# Minibinder variants against a Nudix hydrolase domain-containing protein

Target, a Nudix hydrolase domain-containing protein from unclassified Phycisphaerae: MQTPVREGVVIVVVRDSRFLVIRRAAGILAGGAWCFVGGAIESGESQPAAAAREFHEEIGGRIRPIRKVWESCPSPTLKLHWWLAELNGEALRANPAEVAEFRWCTADEIERLEGLLPGNREFLTLLAQGELTL

Starting binder: MSKEKEEKIKEFMEKILKELAPKLTKEERKLLLMRFLEIVTFEPDYSLKEIYKVLKETAEFLAEQFKKERKKKKKKKKRKKR

This is the structural model for those sequences.
Amino acid sequence: MQTPVREGVVIVVVRDSRFLVIRRAAGILAGGAWCFVGGAIESGESQPAAAAREFHEEIGGRIRPIRKVWESCPSPTLKLHWWLAELNGEALRANPAEVAEFRWCTADEIERLEGLLPGNREFLTLLAQGELTL
Amino acid sequence: MSKEKEEKIKEFMEKILKELAPKLTKEERKLLLMRFLEIVTFEPDYSLKEIYKVLKETAEFLAEQFKKERKKKKKKKKRKKR
């Protein structure tokens, strides 16, 4: 059996030592869970283009992707590319079909959120250990 | 994603967890479920057959990793005791 490897992006936006995180809308899988903004990379789409598109679709703002900071593999068939990005100063507006709310949180605050998806916790652990740099 | 598709995906998760439960701790079952939820956030257009396959492959992979981690902890605890 040969399930193809799927690829996605996760977008890390930092401002004043706080990360932008979202709580997923109640009407979708993993509804109510907390995570960084992210989504699947589309056919023919570059990683930074996917990051900008997913961010805009979910919370309405525009970002400038800066650089990839990490790769994670939550399954044998899913690879995630983690991108540091800068918010371009536009107002954010959650897409209620996908996002119930967004929040600017310190790493400690994120680690205490109920329903934080495991890859996000792993990212913060590695960052705290100095294994990743932003 | 439709409510019917979501319910089917939840049924797949429950089935796989039930099959693996004798081999996992309570904490490992919880982590596996959270990993299932994480994975499906990145696969919105998969068919139900593809989703089942991905969940099953992930569960088998993680169960083996959990087993390796338990062996590692047993060795570390034995070395500290000596």

All structures and binding outcomes here were computed, with no affinity measurements behind them.

## Helix 2 and the charged stretch of helix 3

T41V changed the binder's Thr41, a helix 2 residue that packed against the target's Arg24. The variant's predicted affinity came out behind that of the starting design. Val41 still touched Arg24, while the binder's Arg35 lost the target's Pro118 and its Glu38 gained Pro74. Valine resembles threonine in shape but lacks the hydroxyl, which may have suited the polar surroundings of an arginine.

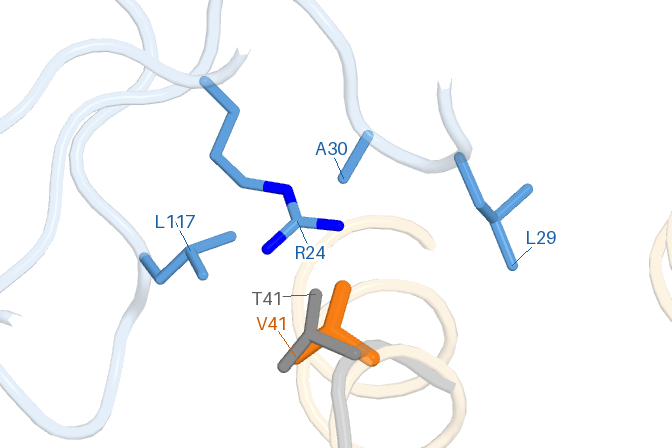
T41V near the target's Arg24, Leu29, Ala30 and Leu117, with the old side chain gray, the new one orange and target residues blue. Dashes in these pictures mark polar contacts in a single prediction; the discussion ignores those that don't recur across predictions.

K76G removed a helix 3 side chain that had no steady contact with the target. In the prediction, it left the stability of the complex essentially unchanged. Gly76 made no steady contact either, and although the binder's Pro44 picked up the target's Ala40, the mutation was probably too remote to matter. It was not kept.

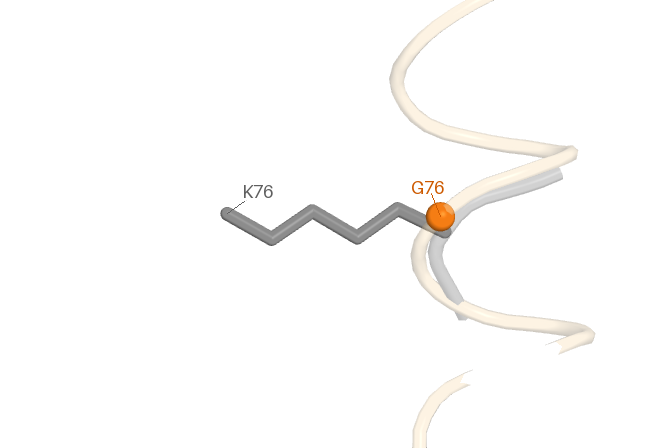
K76G, with no target residue close enough to be drawn.

T41I put a larger hydrophobic residue in place of the threonine beside the target's Arg24. With it in the binder, binding was predicted to weaken. Ile41 reached Ala30 as well as Arg24, and the binder's Tyr46 gained a hydrogen bond to the target's Pro4 backbone, but its Ile9 lost Leu29. As with valine, extra hydrophobic surface apparently did not make up for the hydroxyl.

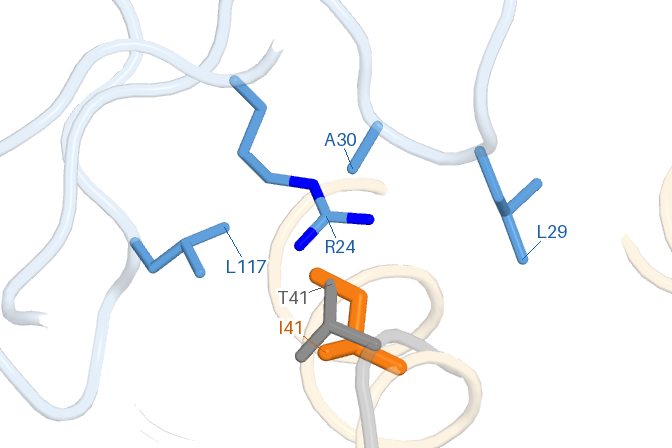
T41I with the target's Arg24, Leu29, Ala30 and Leu117.

E38W replaced the helix 2 glutamate that packed on the target's Leu117 and Pro118 and hydrogen-bonded to the Gly119 backbone. Predicted affinity fell far behind that of the starting design. The complex could not be modelled with confidence, so the new contacts were unknown. Tryptophan plausibly brought too much bulk while giving up the carboxylate that made the hydrogen bond.

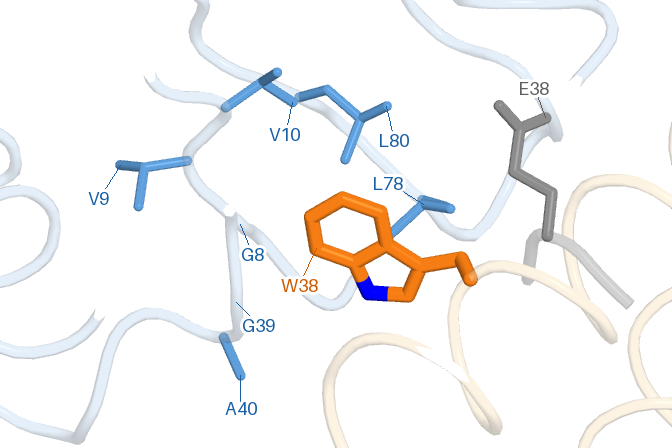
E38W with the target's Gly8, Val9, Val10, Gly39, Ala40, Leu78 and Leu80.

M34R+R35W changed two neighbors on helix 2. Met34 had packed on the target's Gly115, Leu117 and Pro118, while Arg35 had packed on Pro74 and Pro118 and formed a salt bridge with Glu122. The pair greatly destabilized the modelled complex. Arg34 hydrogen-bonded to the backbone of Gly115 and Leu116 but lost Leu117. Trp35 lay on Pro74, Pro118 and Gly119, with no salt bridge. Losing either the hydrophobic contact or the charge pair could have been costly, and neither mutation was tested alone.

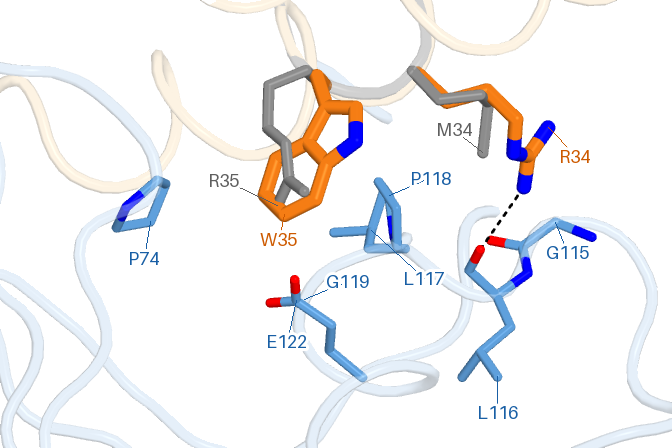
M34R+R35W with the target's Pro74, Gly115, Leu116, Leu117, Pro118, Gly119 and Glu122.

## The loop after helix 2, and position 38

E43M altered a glutamate in the loop after helix 2 that only grazed the target's Leu78. With this mutation, binding was predicted to improve. Met43 packed against the target's Arg6, and the binder's Asp45 formed a salt bridge with that same arginine. A flexible, nonpolar side chain could lie along the arginine's carbon chain, perhaps leaving its charged tip to the aspartate. This became the best design so far, and later variants carried E43M.

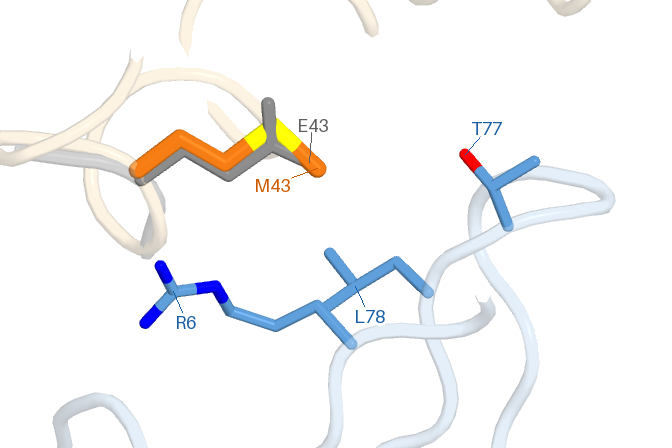
E43M with the target's Arg6, Thr77 and Leu78.

E38I swapped the glutamate touching the target's Leu117, Pro118 and Gly119 for a branched hydrophobic residue. Its predicted affinity came out far behind that of the best design so far. Again, no reliable binding arrangement emerged. Isoleucine is much smaller than tryptophan, which suggested that bulk was not the only problem and that the glutamate's hydrogen bond mattered.

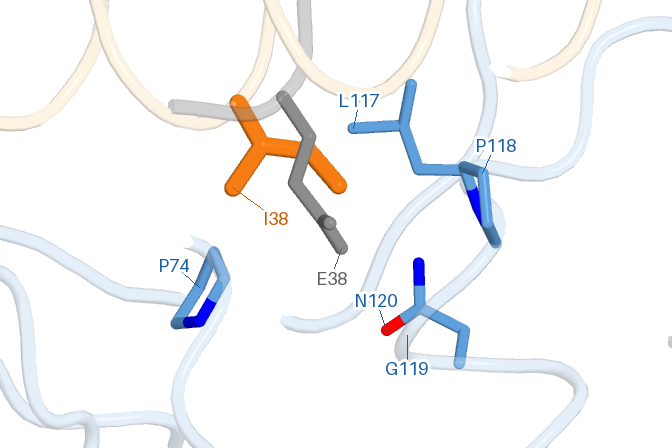
E38I with the target's Pro74, Leu117, Pro118, Gly119 and Asn120.

E38F placed an aromatic ring at the same site, where the glutamate bonded to the target's Gly119 backbone. The computed complex was strongly destabilized. Phe38 packed on Pro74, Leu80 and Leu117 but lost Pro118 and the hydrogen bond. The binder's Leu31 and Arg35 also came off Pro118, and Arg35 traded its Glu122 salt bridge for a hydrogen bond to the Pro74 backbone. Glu38 therefore seemed to hold this whole stretch of helix 2 in position.

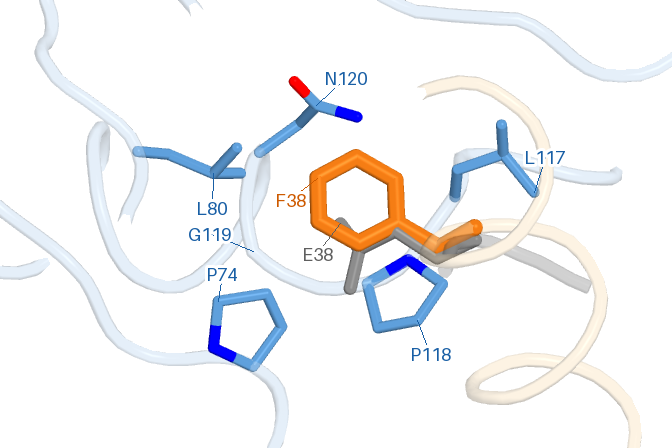
E38F with the target's Pro74, Leu80, Leu117, Pro118, Gly119 and Asn120.

## The flanking helices and the central contacts

I9R+K53R changed Ile9 in helix 1, which packed on the target's Leu29, and Lys53 in helix 3, which brushed the target's Met1 and Thr3. With both introduced, binding was predicted to weaken sharply. Arg9 still touched Leu29 and Arg53 hydrogen-bonded to Thr3, but the binder's own Met1 lost Leu29. A charge beside that leucine may have been unfavorable, though the contacts did not explain so large a drop or show which mutation caused it.

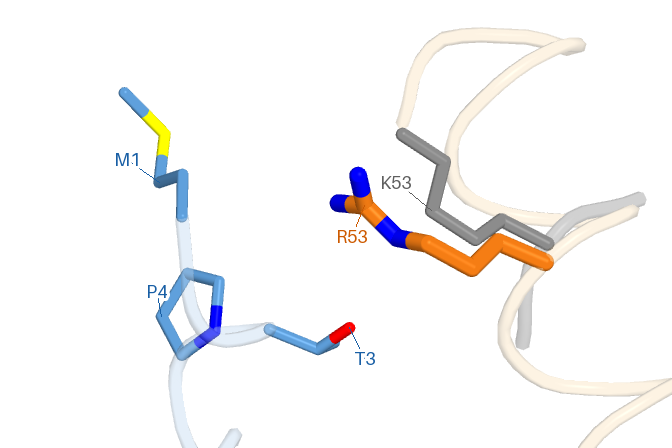
K53R with the target's Met1, Thr3 and Pro4.

E38R reversed the charge of the residue lying against the target's Leu117, Pro118 and Gly119. Its predicted affinity trailed the best design so far by a wide margin. Arg38 kept the packing, but its hydrogen bond went to the Pro118 backbone instead of Gly119. As with phenylalanine, the binder's Leu31 and Arg35 left Pro118 and the Glu122 salt bridge broke. Gly119 lies near the start of a target helix, where exposed backbone NH groups tend to favor a negatively charged acceptor. None of the replacements offered one, which could explain their shared outcome.

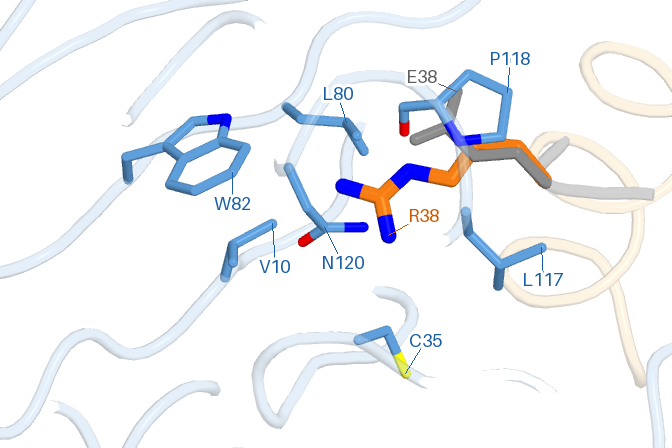
E38R with the target's Val10, Cys35, Leu80, Trp82, Leu117, Pro118 and Asn120.

L37P+F42S altered two helix 2 residues: Leu37, which rested on the target's Ala30, and Phe42, which packed on Gly39, Leu78 and Leu80. The combination severely destabilized the predicted complex. Its placement on the target was too uncertain to assign contacts. Proline tends to disrupt a helix, and serine cannot cover a hydrophobic patch as phenylalanine does, so either mutation might have been responsible.

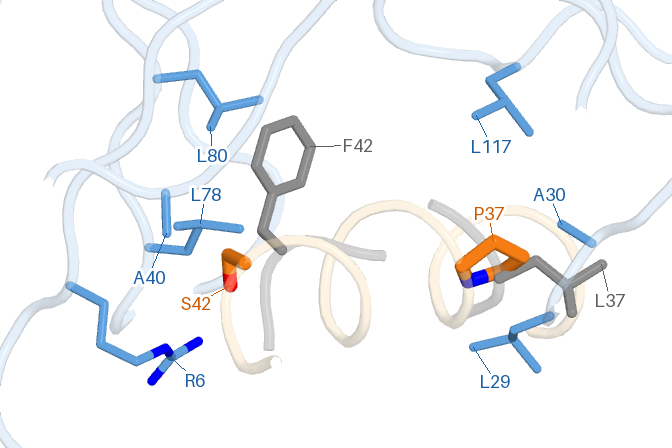
L37P+F42S with the target's Arg6, Leu29, Ala30, Ala40, Leu78, Leu80 and Leu117.

I39V+E57A shortened two side chains. Ile39 in helix 2 had packed on the target's Pro74, Ser75 and Leu78, and Glu57 in helix 3 had hydrogen-bonded to Thr3. With the pair in place, binding was expected to improve. Val39 kept the same partners, while Ala57 gave up the hydrogen bond and only skimmed Pro76 and Thr77. The binder's Met43 and Val54 now packed on the target's Thr77, and its Glu6 hydrogen-bonded to the Leu29 backbone. Smaller side chains may have let the binder settle closer to the loop carrying Thr77, though neither mutation could be credited separately. Both were carried forward with E43M in the new best design so far.

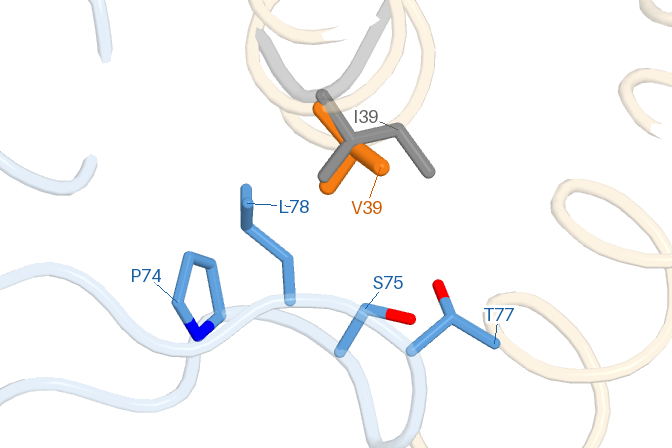
I39V with the target's Pro74, Ser75, Thr77 and Leu78.

## Contacts with the target's Pro76 and Leu29 loops

T41V+F61Y combined the threonine beside the target's Arg24 with a change at Phe61, a helix 3 residue packed on Pro76. Predicted affinity came out about even with the best design so far. Val41 touched Leu29 as well as Arg24, Tyr61 stayed on Pro76, and the binder's Phe42 gained Gly8. The earlier cost of T41V was not apparent, so any preference for the hydroxyl seemed to depend on the surrounding sequence. The pair was not kept.

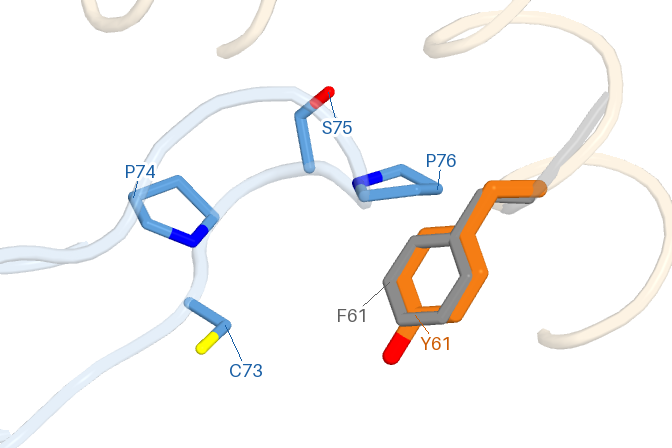
F61Y, from T41V+F61Y, with the target's Cys73, Pro74, Ser75 and Pro76.

K18E+F61Y paired the same change over the target's Pro76 with a charge reversal at Lys18, a helix 1 residue with no lasting target contact. The modelled complex remained about as stable as before. Glu18 also stayed clear of the target and Tyr61 retained Pro76, so the interface probably felt little of either mutation. Neither was carried forward.

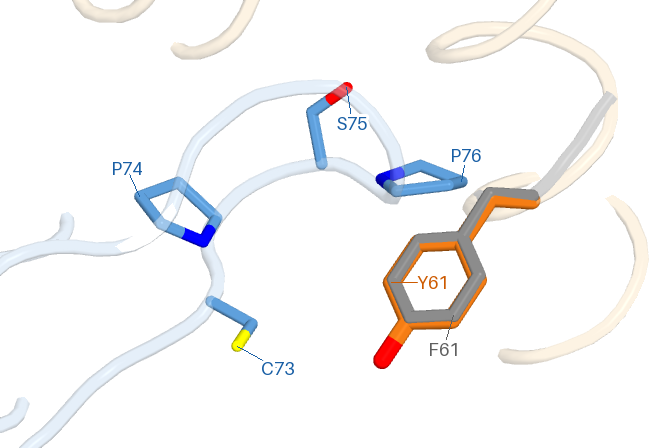
F61Y, from K18E+F61Y, with the target's Cys73, Pro74, Ser75 and Pro76.

F61Y alone added just a hydroxyl to the ring on the target's Pro76. Binding was predicted to stay about the same. Tyr61 made the same contact and no new hydrogen bond. Aromatic rings pack well against proline, and either ring apparently served. Phe61 was retained.

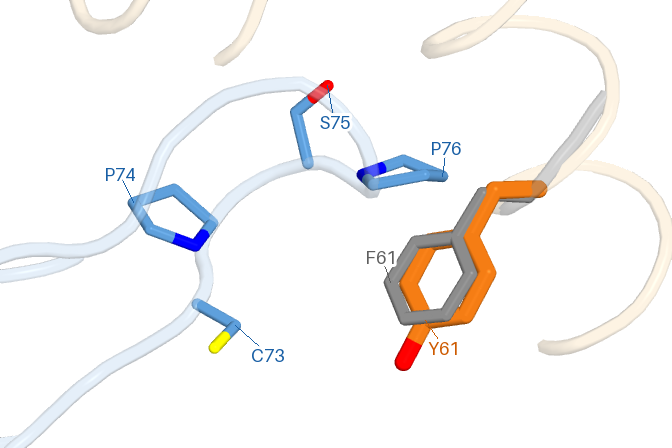
F61Y with the target's Cys73, Pro74, Ser75 and Pro76.

E6V replaced a helix 1 glutamate that packed on the target's Ile28 and Leu29 and hydrogen-bonded to the Leu29 backbone. The variant's predicted affinity was roughly level with that of the best design so far. Val6 kept only the packing on Leu29, suggesting that the lost contacts contributed little or were offset by a more hydrophobic fit. Glu6 stayed.

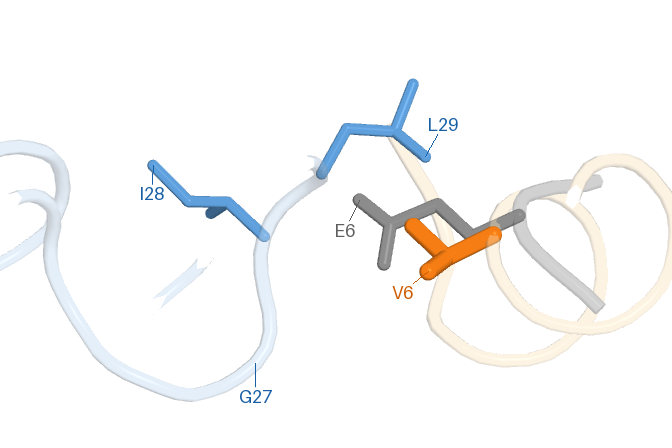
E6V with the target's Gly27, Ile28 and Leu29.

## The resulting interface

The best design overall carried I39V+E43M+E57A. It was predicted to bind far better than the starting design, and its interface was modelled with confidence.

Final binder: MSKEKEEKIKEFMEKILKELAPKLTKEERKLLLMRFLEVVTFMPDYSLKEIYKVLKATAEFLAEQFKKERKKKKKKKKRKKR

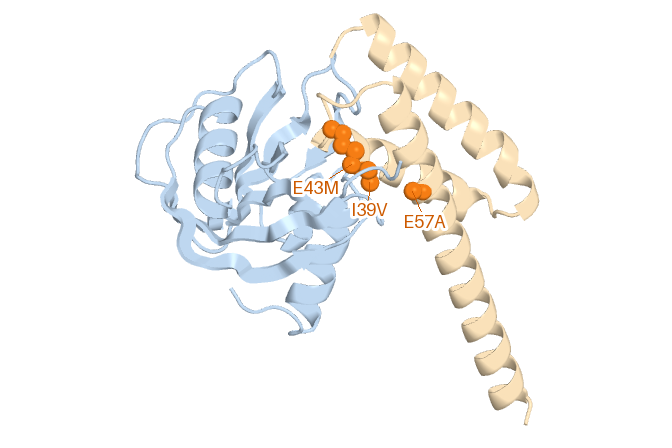
The whole final complex, with the target pale blue, the binder pale orange and the side chains that differ from the start as orange spheres.

The predictions favored an interface built on helix 2, with glutamate at binder position 38 bonded to the target's Gly119 backbone. Aromatic, aliphatic and positively charged replacements there all carried large predicted penalties. They also favored keeping Met34 against the target's Leu117 and Pro118, Arg35 paired with Glu122, helix-compatible Leu37 on Ala30, and aromatic Phe42 on Leu78 and Leu80, although these positions were changed only in pairs.

The predicted gains came from methionine at 43, with Asp45 joining it at the target's Arg6, and from small nonpolar residues at 39 and 57 together, near the target's Pro74 to Leu78 segment. Threonine was the safest choice at 41, where hydrophobic replacements were worse or at best neutral. Position 61 accepted phenylalanine or tyrosine, and the changes tried at 6, 18 and 76 made little difference.

Above all, the predictions argued against replacing Glu38, and against the combinations that put arginine at 9 and 53, removed Met34 and Arg35, or put proline at 37 and serine at 42.